# An antibody Fv against ribonuclease P protein component

The target was the ribonuclease P protein component from Chitinophagaceae.

Target sequence: MAKQFTLNKTERLKRRKIIEQLFSEGRAVTAFPIRVQYKMVDQLAVPLQAGFSVSSRNFKRAVDRNRIKRLIREAYRLQKLPLEQALQTKEQQLALFLIYTGKELPAYALVKEKVEVVLKKLLQTVNGVK

Starting Fv, numbered sequentially along each chain: VH: EVQLVESGGGLVQPGRSLRLSCAASGFTFSDYVMHWARQVPGKGLEWVSGISSGGGFTEYADSVKGRFAMSRDNAKNSLYLEMNSLRTEDTALYYCAKQDIDFDDGVRIVMDVWGQGTTVTVSS VL: DIQMTQSPSSLSASVGDRVTITCRASQSIDDFLSWYQQKPGKAPKLLINSADSLESGVPPWFSGSGSGTDFTLTISSLQPEDFATYYCQQLYNIRRTFGQGTKVEIK

Backbone model:
Amino acid sequence: MAKQFTLNKTERLKRRKIIEQLFSEGRAVTAFPIRVQYKMVDQLAVPLQAGFSVSSRNFKRAVDRNRIKRLIREAYRLQKLPLEQALQTKEQQLALFLIYTGKELPAYALVKEKVEVVLKKLLQTVNGVK
Amino acid sequence: EVQLVESGGGLVQPGRSLRLSCAASGFTFSDYVMHWARQVPGKGLEWVSGISSGGGFTEYADSVKGRFAMSRDNAKNSLYLEMNSLRTEDTALYYCAKQDIDFDDGVRIVMDVWGQGTTVTVSS
Amino acid sequence: DIQMTQSPSSLSASVGDRVTITCRASQSIDDFLSWYQQKPGKAPKLLINSADSLESGVPPWFSGSGSGTDFTLTISSLQPEDFATYYCQQLYNIRRTFGQGTKVEIK
Repeated sequence: MAKQFTLNKTERLKRRKIIEQLFSEGRAVTAFPIRVQYKMVDQLAVPLQAGFSVSSRNFKRAVDRNRIKRLIREAYRLQKLPLEQALQTKEQQLALFLIYTGKELPAYALVKEKVEVVLKKLLQTVNGVK
Repeated sequence: EVQLVESGGGLVQPGRSLRLSCAASGFTFSDYVMHWARQVPGKGLEWVSGISSGGGFTEYADSVKGRFAMSRDNAKNSLYLEMNSLRTEDTALYYCAKQDIDFDDGVRIVMDVWGQGTTVTVSS
Repeated sequence: DIQMTQSPSSLSASVGDRVTITCRASQSIDDFLSWYQQKPGKAPKLLINSADSLESGVPPWFSGSGSGTDFTLTISSLQPEDFATYYCQQLYNIRRTFGQGTKVEIK
């Protein structure tokens, strides 16, 4: 079992107050069809928390919505480690909300590619690249 | 029942100050971002300011920045707008509004509950 | 600042007419757009969230569409109670900017 690729309960963003902060005080990065709302916070027990969303308006069948969420979570889970390590080293905490903004059911390859793009942009931000 | 009730409006002269209040009930006030908006007679709605649920982050429309200060007292379920250096163009009906966010099925961000407003008239 | 431009500023229509109101953002706001209805002497009432999603209790003859910069509110068959002023609002950033409004009047 690869422990560095887990996405357990403590790594999931579910608290309304923090989610409100993301959308009132935070910033966004985008690589269509993935948008990430993010903010540095100081309320987390872990370096990185992430939430995931797919609109029922764009996808009427629950199986399709659950599939898209699973694709995004899997892509995030497998690619989050460099960002987690950077946050740990800097003693910083980051909250993310990953949103699927496309209207068509995606292939995993597309999701993996675009999640990689947004996570690399976030890593550059955390490392202070200007 | 979620309710917002504004108060503190009135007639004031240009250059003077006025403090508006908004009393909230029927929801956990400290969990929500709050906003002020206004409506000038004969014109449309204008967003004025917003404040984070904890009160530590505020933002203002450019037309009022530096003159207005928004605050909240979560223990009293109250929202405030201190309006300084008032101008005739600040004459409006002032609303407080509650923000709501849902994220279970997509992200829904709205200003879902509004008060009835309090009138501010700035005239010499 | 994200500017929201509504068109038209006003229109006259008869009961049963299809009414279309447009809203254009100065930059992409994805689908973070709401539509409000306001009747004289009343606070604004939320009709549509996320560009195209009807709020609970809103009549089915209202619909919204669009994403990015161009958005439309449609009233498919105007009712007597729908004569009001309509506003779009962006919720992409904290500055929650409104359009200037569209007054729908009885012909």

All structures and outcomes here were predicted rather than measured, and real binding may differ.

## The heavy-chain loops

Change: heavy-chain Ser52Pro. Predicted effect on the binder's hold on the target: looser. Ser52, in CDR-H2, had only grazed target Glu25, and the mutant could not be placed reliably. With so little contact at stake, proline's constraint on the loop backbone was a plausible cause. Serine stayed.

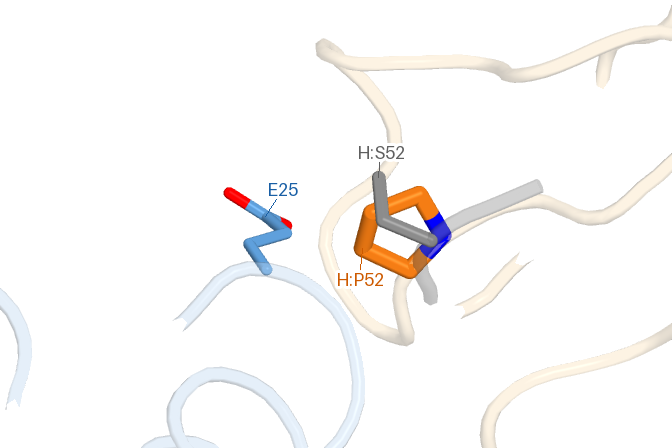
Heavy-chain Ser52Pro beside target Glu25, with the old side chain gray, the new one orange and the target blue. Only one of the repeated predictions is pictured each time, with dashes for its possible hydrogen bonds; the text counts only contacts that most of the models share.

With heavy-chain Phe103Leu, the binder was predicted to bind the target less readily. The CDR-H3 ring had rested against target Ile19 and Phe97, whereas the mutant gave no dependable binding geometry. Leucine is also hydrophobic but may have been too small to cover this patch, and it was dropped.

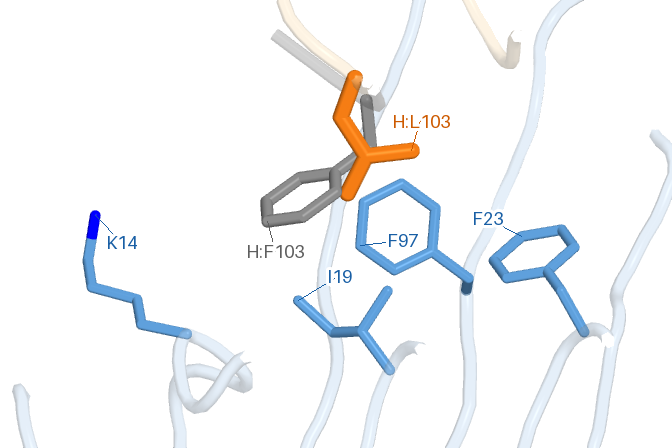
Heavy-chain Phe103Leu with target Lys14, Ile19, Phe23 and Phe97.

Here heavy-chain Val33Phe raised predicted binding. In CDR-H1, valine had scarcely reached Glu20 and Ser24 on a target helix, while phenylalanine lay against both, probably filling a gap. Heavy-chain Gln99 also gained a hydrogen bond to target Ser24, and contact with target Arg57 passed from light-chain Ser53 to light-chain Asp52. This mutant became the running best.

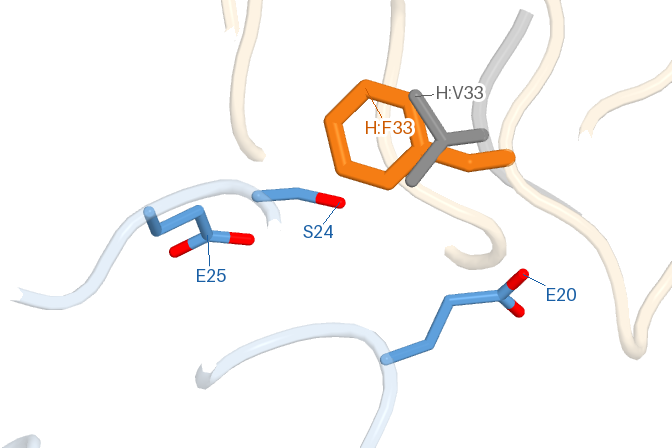
Heavy-chain Val33Phe with target Glu20, Ser24 and Glu25.

## CDR-H3 and the surrounding loops

Heavy-chain Asp105Leu + light-chain Ser53Gly + light-chain Tyr92Trp: predicted to be a poorer binder than the running best. Leu105 still touched target Arg65 but could not form aspartate's salt bridge. Gly53 in CDR-L2 brushed target Arg57, and Trp92 in CDR-L3 kept contact with target Arg35 while adding Ala28. Heavy-chain Asp100 also lost its salt bridge to target Arg16. Lost charge pairing may have outweighed the added contact, although no substitution was tested alone. None was kept.

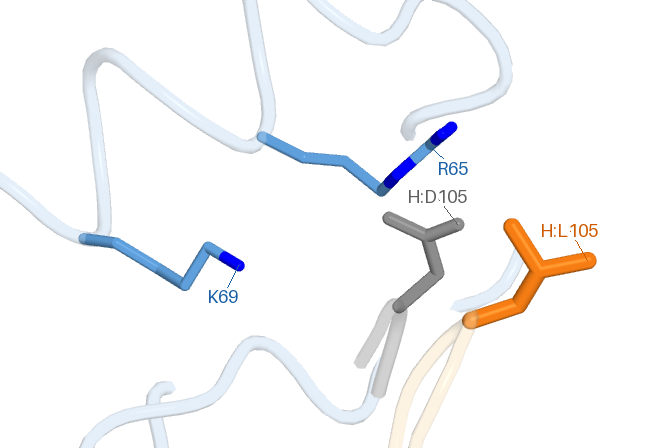
Heavy-chain Asp105Leu with target Arg65 and Lys69.

Change: heavy-chain Phe57Leu + heavy-chain Asp105Arg + light-chain Ile94Arg. Predicted effect on the hold: far looser. The original residues had met target Glu25, Arg65 and Ser24, respectively, and no trustworthy complex emerged for the mutant. Arg105 would presumably repel target Arg65, but the other substitutions could have shared the blame. All were discarded.

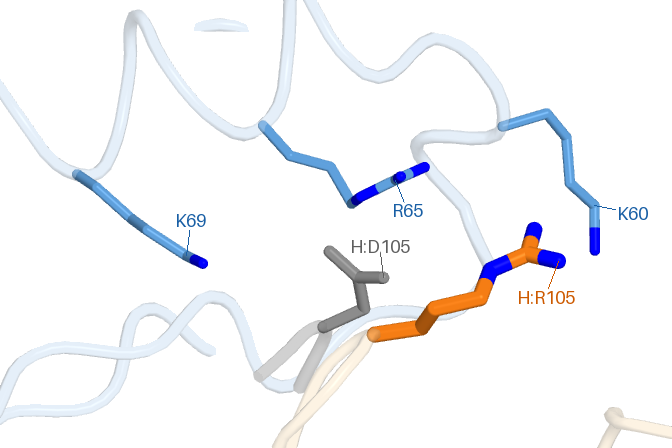
Heavy-chain Asp105Arg with target Lys60, Arg65 and Lys69.

Carrying light-chain Ile94Phe, the binder was expected to bind far less readily. This CDR-L3 isoleucine had sat against target Ser24, and the mutant's placement was uncertain. A larger, rigid ring may not have fitted so close to the helix. Isoleucine remained.

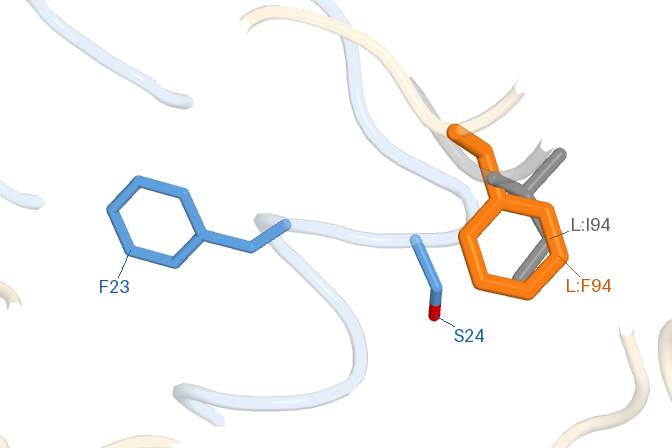
Light-chain Ile94Phe with target Phe23 and Ser24.

Here heavy-chain Ile109Leu sharply lowered predicted binding and was rejected. Ile109, in CDR-H3, had leaned on target Phe23, and the mutant yielded no reliable contacts to compare. Since the two side chains are isomers, the position of the branch probably mattered, either for meeting the ring or for shaping the loop.

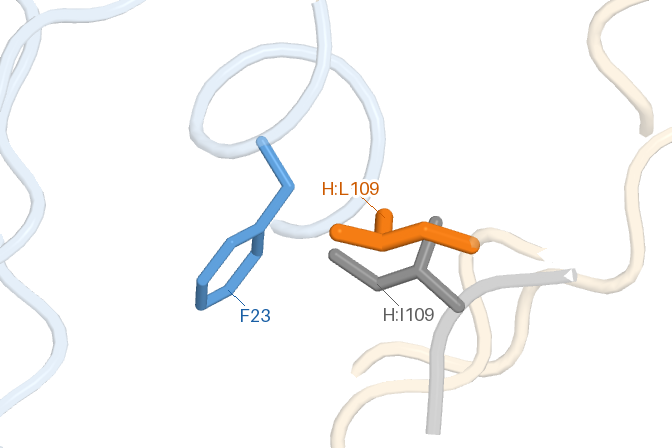
Heavy-chain Ile109Leu, laid onto the earlier design's pose, with target Phe23.

## Aromatic side chains in CDR-H1 and CDR-H3

Heavy-chain Tyr32Phe in the binder: predicted to be on par with the running best. The CDR-H1 tyrosine had lain against target Arg16, while phenylalanine only skimmed target Glu20. Neither the hydroxyl nor that arginine contact seemed essential, but without a gain Tyr32 stayed.

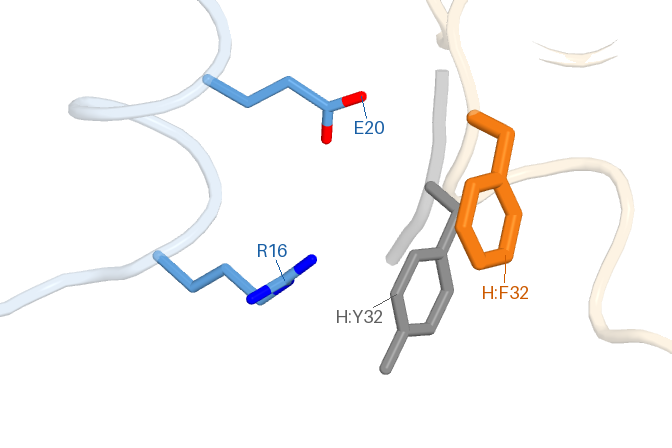
Heavy-chain Tyr32Phe with target Arg16 and Glu20.

Change: heavy-chain Phe103Tyr. Predicted effect on the hold: neither tighter nor looser. Tyrosine covered target Ile19 and Phe97 just as phenylalanine had. Set beside the leucine result, this suggested that the ring mattered and an added hydroxyl was merely tolerated. Phe103 was retained.

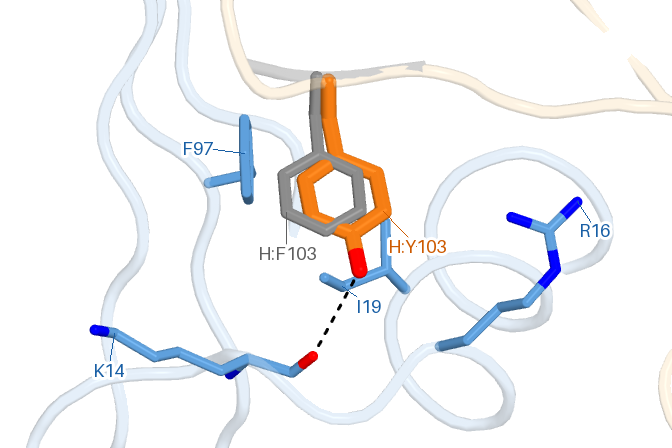
Heavy-chain Phe103Tyr with target Lys14, Arg16, Ile19 and Phe97.

## The valines of CDR-H3

With heavy-chain Val107Ile, the binder was predicted to bind more readily. Valine had contacted target Phe23, Phe97 and Ile99; isoleucine kept both rings and met target Ser53 in place of Ile99. Heavy-chain Phe33 also gained contact with target Gln21 and Glu25, and heavy-chain Ile101 with target Ile19. The extra carbon may have seated the loop better on this hydrophobic surface. Ile107 was carried forward.

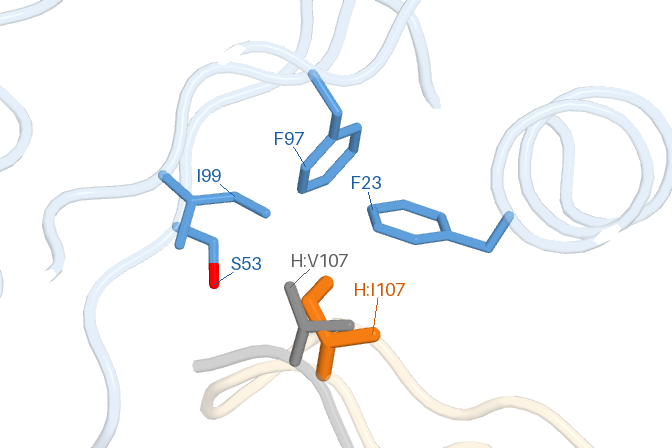
Heavy-chain Val107Ile with target Phe23, Ser53, Phe97 and Ile99.

Here heavy-chain Val110Tyr raised computed binding and joined the running best. Neither residue touched the target consistently. Elsewhere, heavy-chain Phe103 lost contact with target Phe97, as did light-chain Phe32 with target Arg35. The contacts did not explain the gain.

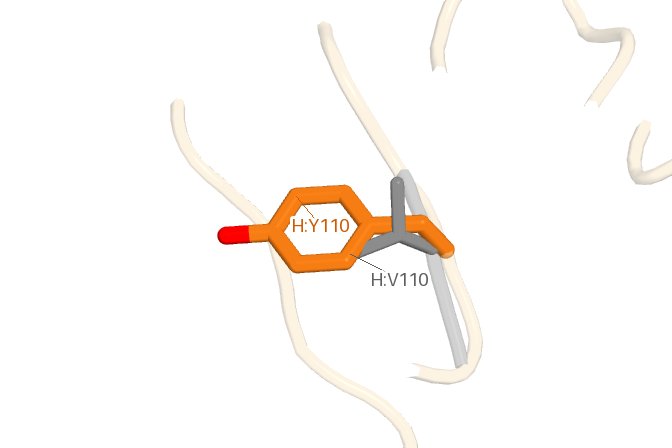
Heavy-chain Val110Tyr, with no target residue close enough to be drawn.

## Loops facing the target's helices and strand edge

Heavy-chain Ser52Pro in the updated binder: predicted to be far poorer than the running best. Proline pressed closer to target Glu25 than serine had, but heavy-chain Phe57 lost that glutamate and heavy-chain Phe33 lost target Gln21. A salt bridge gained between heavy-chain Asp105 and target Arg65 apparently did not compensate. Proline had now hurt in both backgrounds, consistent with a distorted CDR-H2, and serine again stayed.

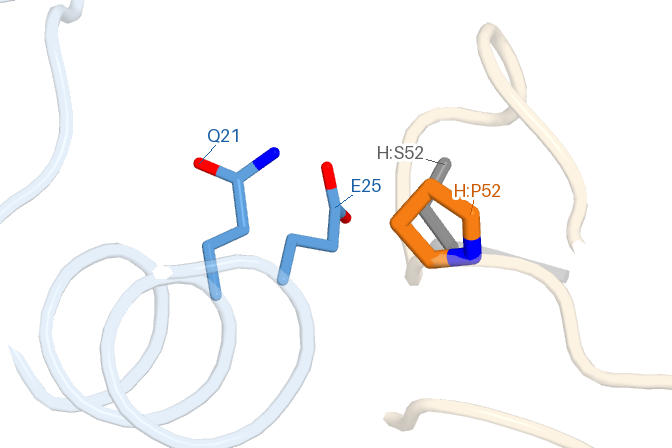
Heavy-chain Ser52Pro with target Gln21 and Glu25.

Change: heavy-chain Phe33Tyr + heavy-chain Gly106Ser + light-chain Asp52Gly. Predicted effect on the hold: tighter. Tyr33 gave up target Gln21 but stayed against Glu20, Ser24 and Glu25, adding a hydrogen bond to Glu25. Where Gly106 had hardly touched the target, serine hydrogen-bonded to the backbone of target Val54 and Ser56 and to the Ser56 side chain.

Light-chain Gly52 surrendered a salt bridge to target Arg57. Meanwhile, heavy-chain Asp105 exchanged its hydrogen bonds to target Ser56 for a salt bridge with Arg65 and a hydrogen bond from its own backbone to target Lys69. The new polar contacts plausibly outweighed the losses, though no single substitution could be credited. All three were carried forward.

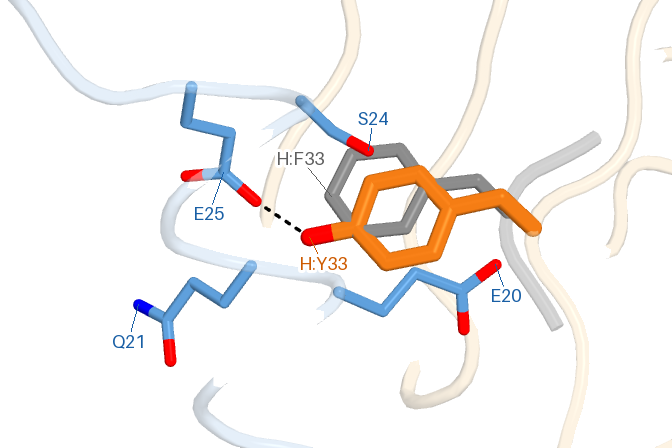
Heavy-chain Phe33Tyr with target Glu20, Gln21, Ser24 and Glu25.

With heavy-chain Tyr33Asn + heavy-chain Ser106Gly + light-chain Gly52Asn, the binder was expected to bind far less readily. Asn33 scarcely reached target Glu20 and Ser24, and heavy-chain Gln99 lost its hydrogen bonds to both. Gly106 made only a backbone hydrogen bond with target Val54. Light-chain Asn52 settled against target Arg57, which also gained a salt bridge from light-chain Asp31. Those gains seemingly could not replace the ring and the serine hydroxyl, and the mutant was set aside.

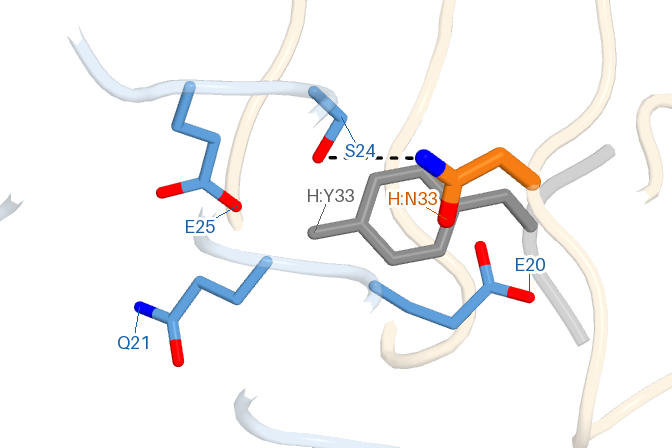
Heavy-chain Tyr33Asn with target Glu20, Gln21, Ser24 and Glu25.

Here heavy-chain Phe103Trp + heavy-chain Ile107Gln + light-chain Ile94Thr greatly lowered predicted binding. Trp103 kept target Arg16 and Ile19 and added Glu20, while Gln107 kept target Phe23 and Phe97 and added Ile19. Thr94 shifted to target Glu25, losing isoleucine's contact and backbone hydrogen bond with Ser24. Heavy-chain Asp31 and Tyr32 also let go of target Arg16. Burying a polar amide among hydrophobic residues may have been costly despite the added contacts, but the causes could not be separated. None was kept.

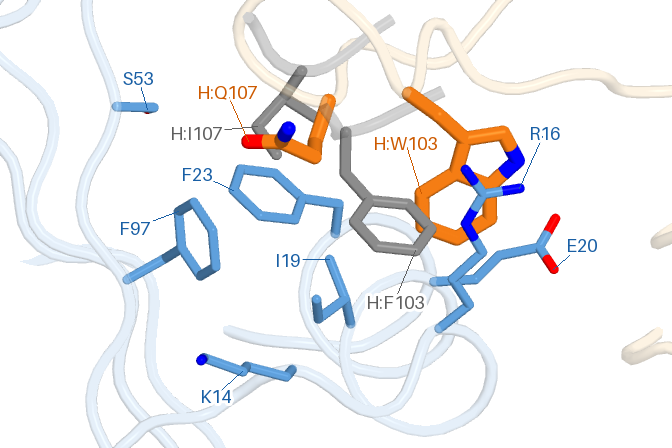
Heavy-chain Ile107Gln + Phe103Trp with target residues including Arg16, Ile19, Glu20, Phe23 and Phe97.

## The whole interface

The best design overall carried heavy-chain Val33Tyr + Gly106Ser + Val107Ile + Val110Tyr and light-chain Asp52Gly. It was predicted to bind far better than the start, with a confidently modelled interface.

Final sequence: VH: EVQLVESGGGLVQPGRSLRLSCAASGFTFSDYYMHWARQVPGKGLEWVSGISSGGGFTEYADSVKGRFAMSRDNAKNSLYLEMNSLRTEDTALYYCAKQDIDFDDSIRIYMDVWGQGTTVTVSS VL: DIQMTQSPSSLSASVGDRVTITCRASQSIDDFLSWYQQKPGKAPKLLINSAGSLESGVPPWFSGSGSGTDFTLTISSLQPEDFATYYCQQLYNIRRTFGQGTKVEIK

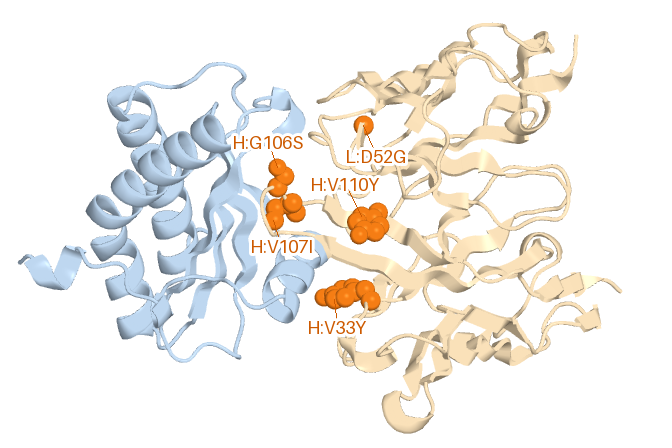
The final complex, with the target pale blue, the binder pale orange and side chains that differ from the start as orange spheres.

The predictions favored a closely fitted hydrophobic CDR-H3 over target Ile19, Phe23 and Phe97, with isoleucine at heavy-chain 101, 107 and 109 and phenylalanine or tyrosine at 103. Along the target helix from Glu20 to Glu25, they favored an aromatic ring at heavy-chain 33, accompanied by heavy-chain Phe57 and Gln99 and light-chain Ile94. Tyrosine at heavy-chain 110 helped without steady contact.

Around that core, the favored design paired acids with the target's bases: heavy-chain Asp100 with Arg16, heavy-chain Asp105 with Arg65 and Lys69, and light-chain Asp30 with Arg35. Heavy-chain Ser106 offered a small hydrogen-bonding side chain to the target backbone, while the acid at light-chain 52 appeared dispensable.

The predictions disfavored proline at heavy-chain 52, leucine at heavy-chain 103 or 109, and phenylalanine at light-chain 94. Less certainly, because the evidence came from combined substitutions, they also argued against removing the acid at heavy-chain 105, shrinking heavy-chain 33 or making heavy-chain 107 polar.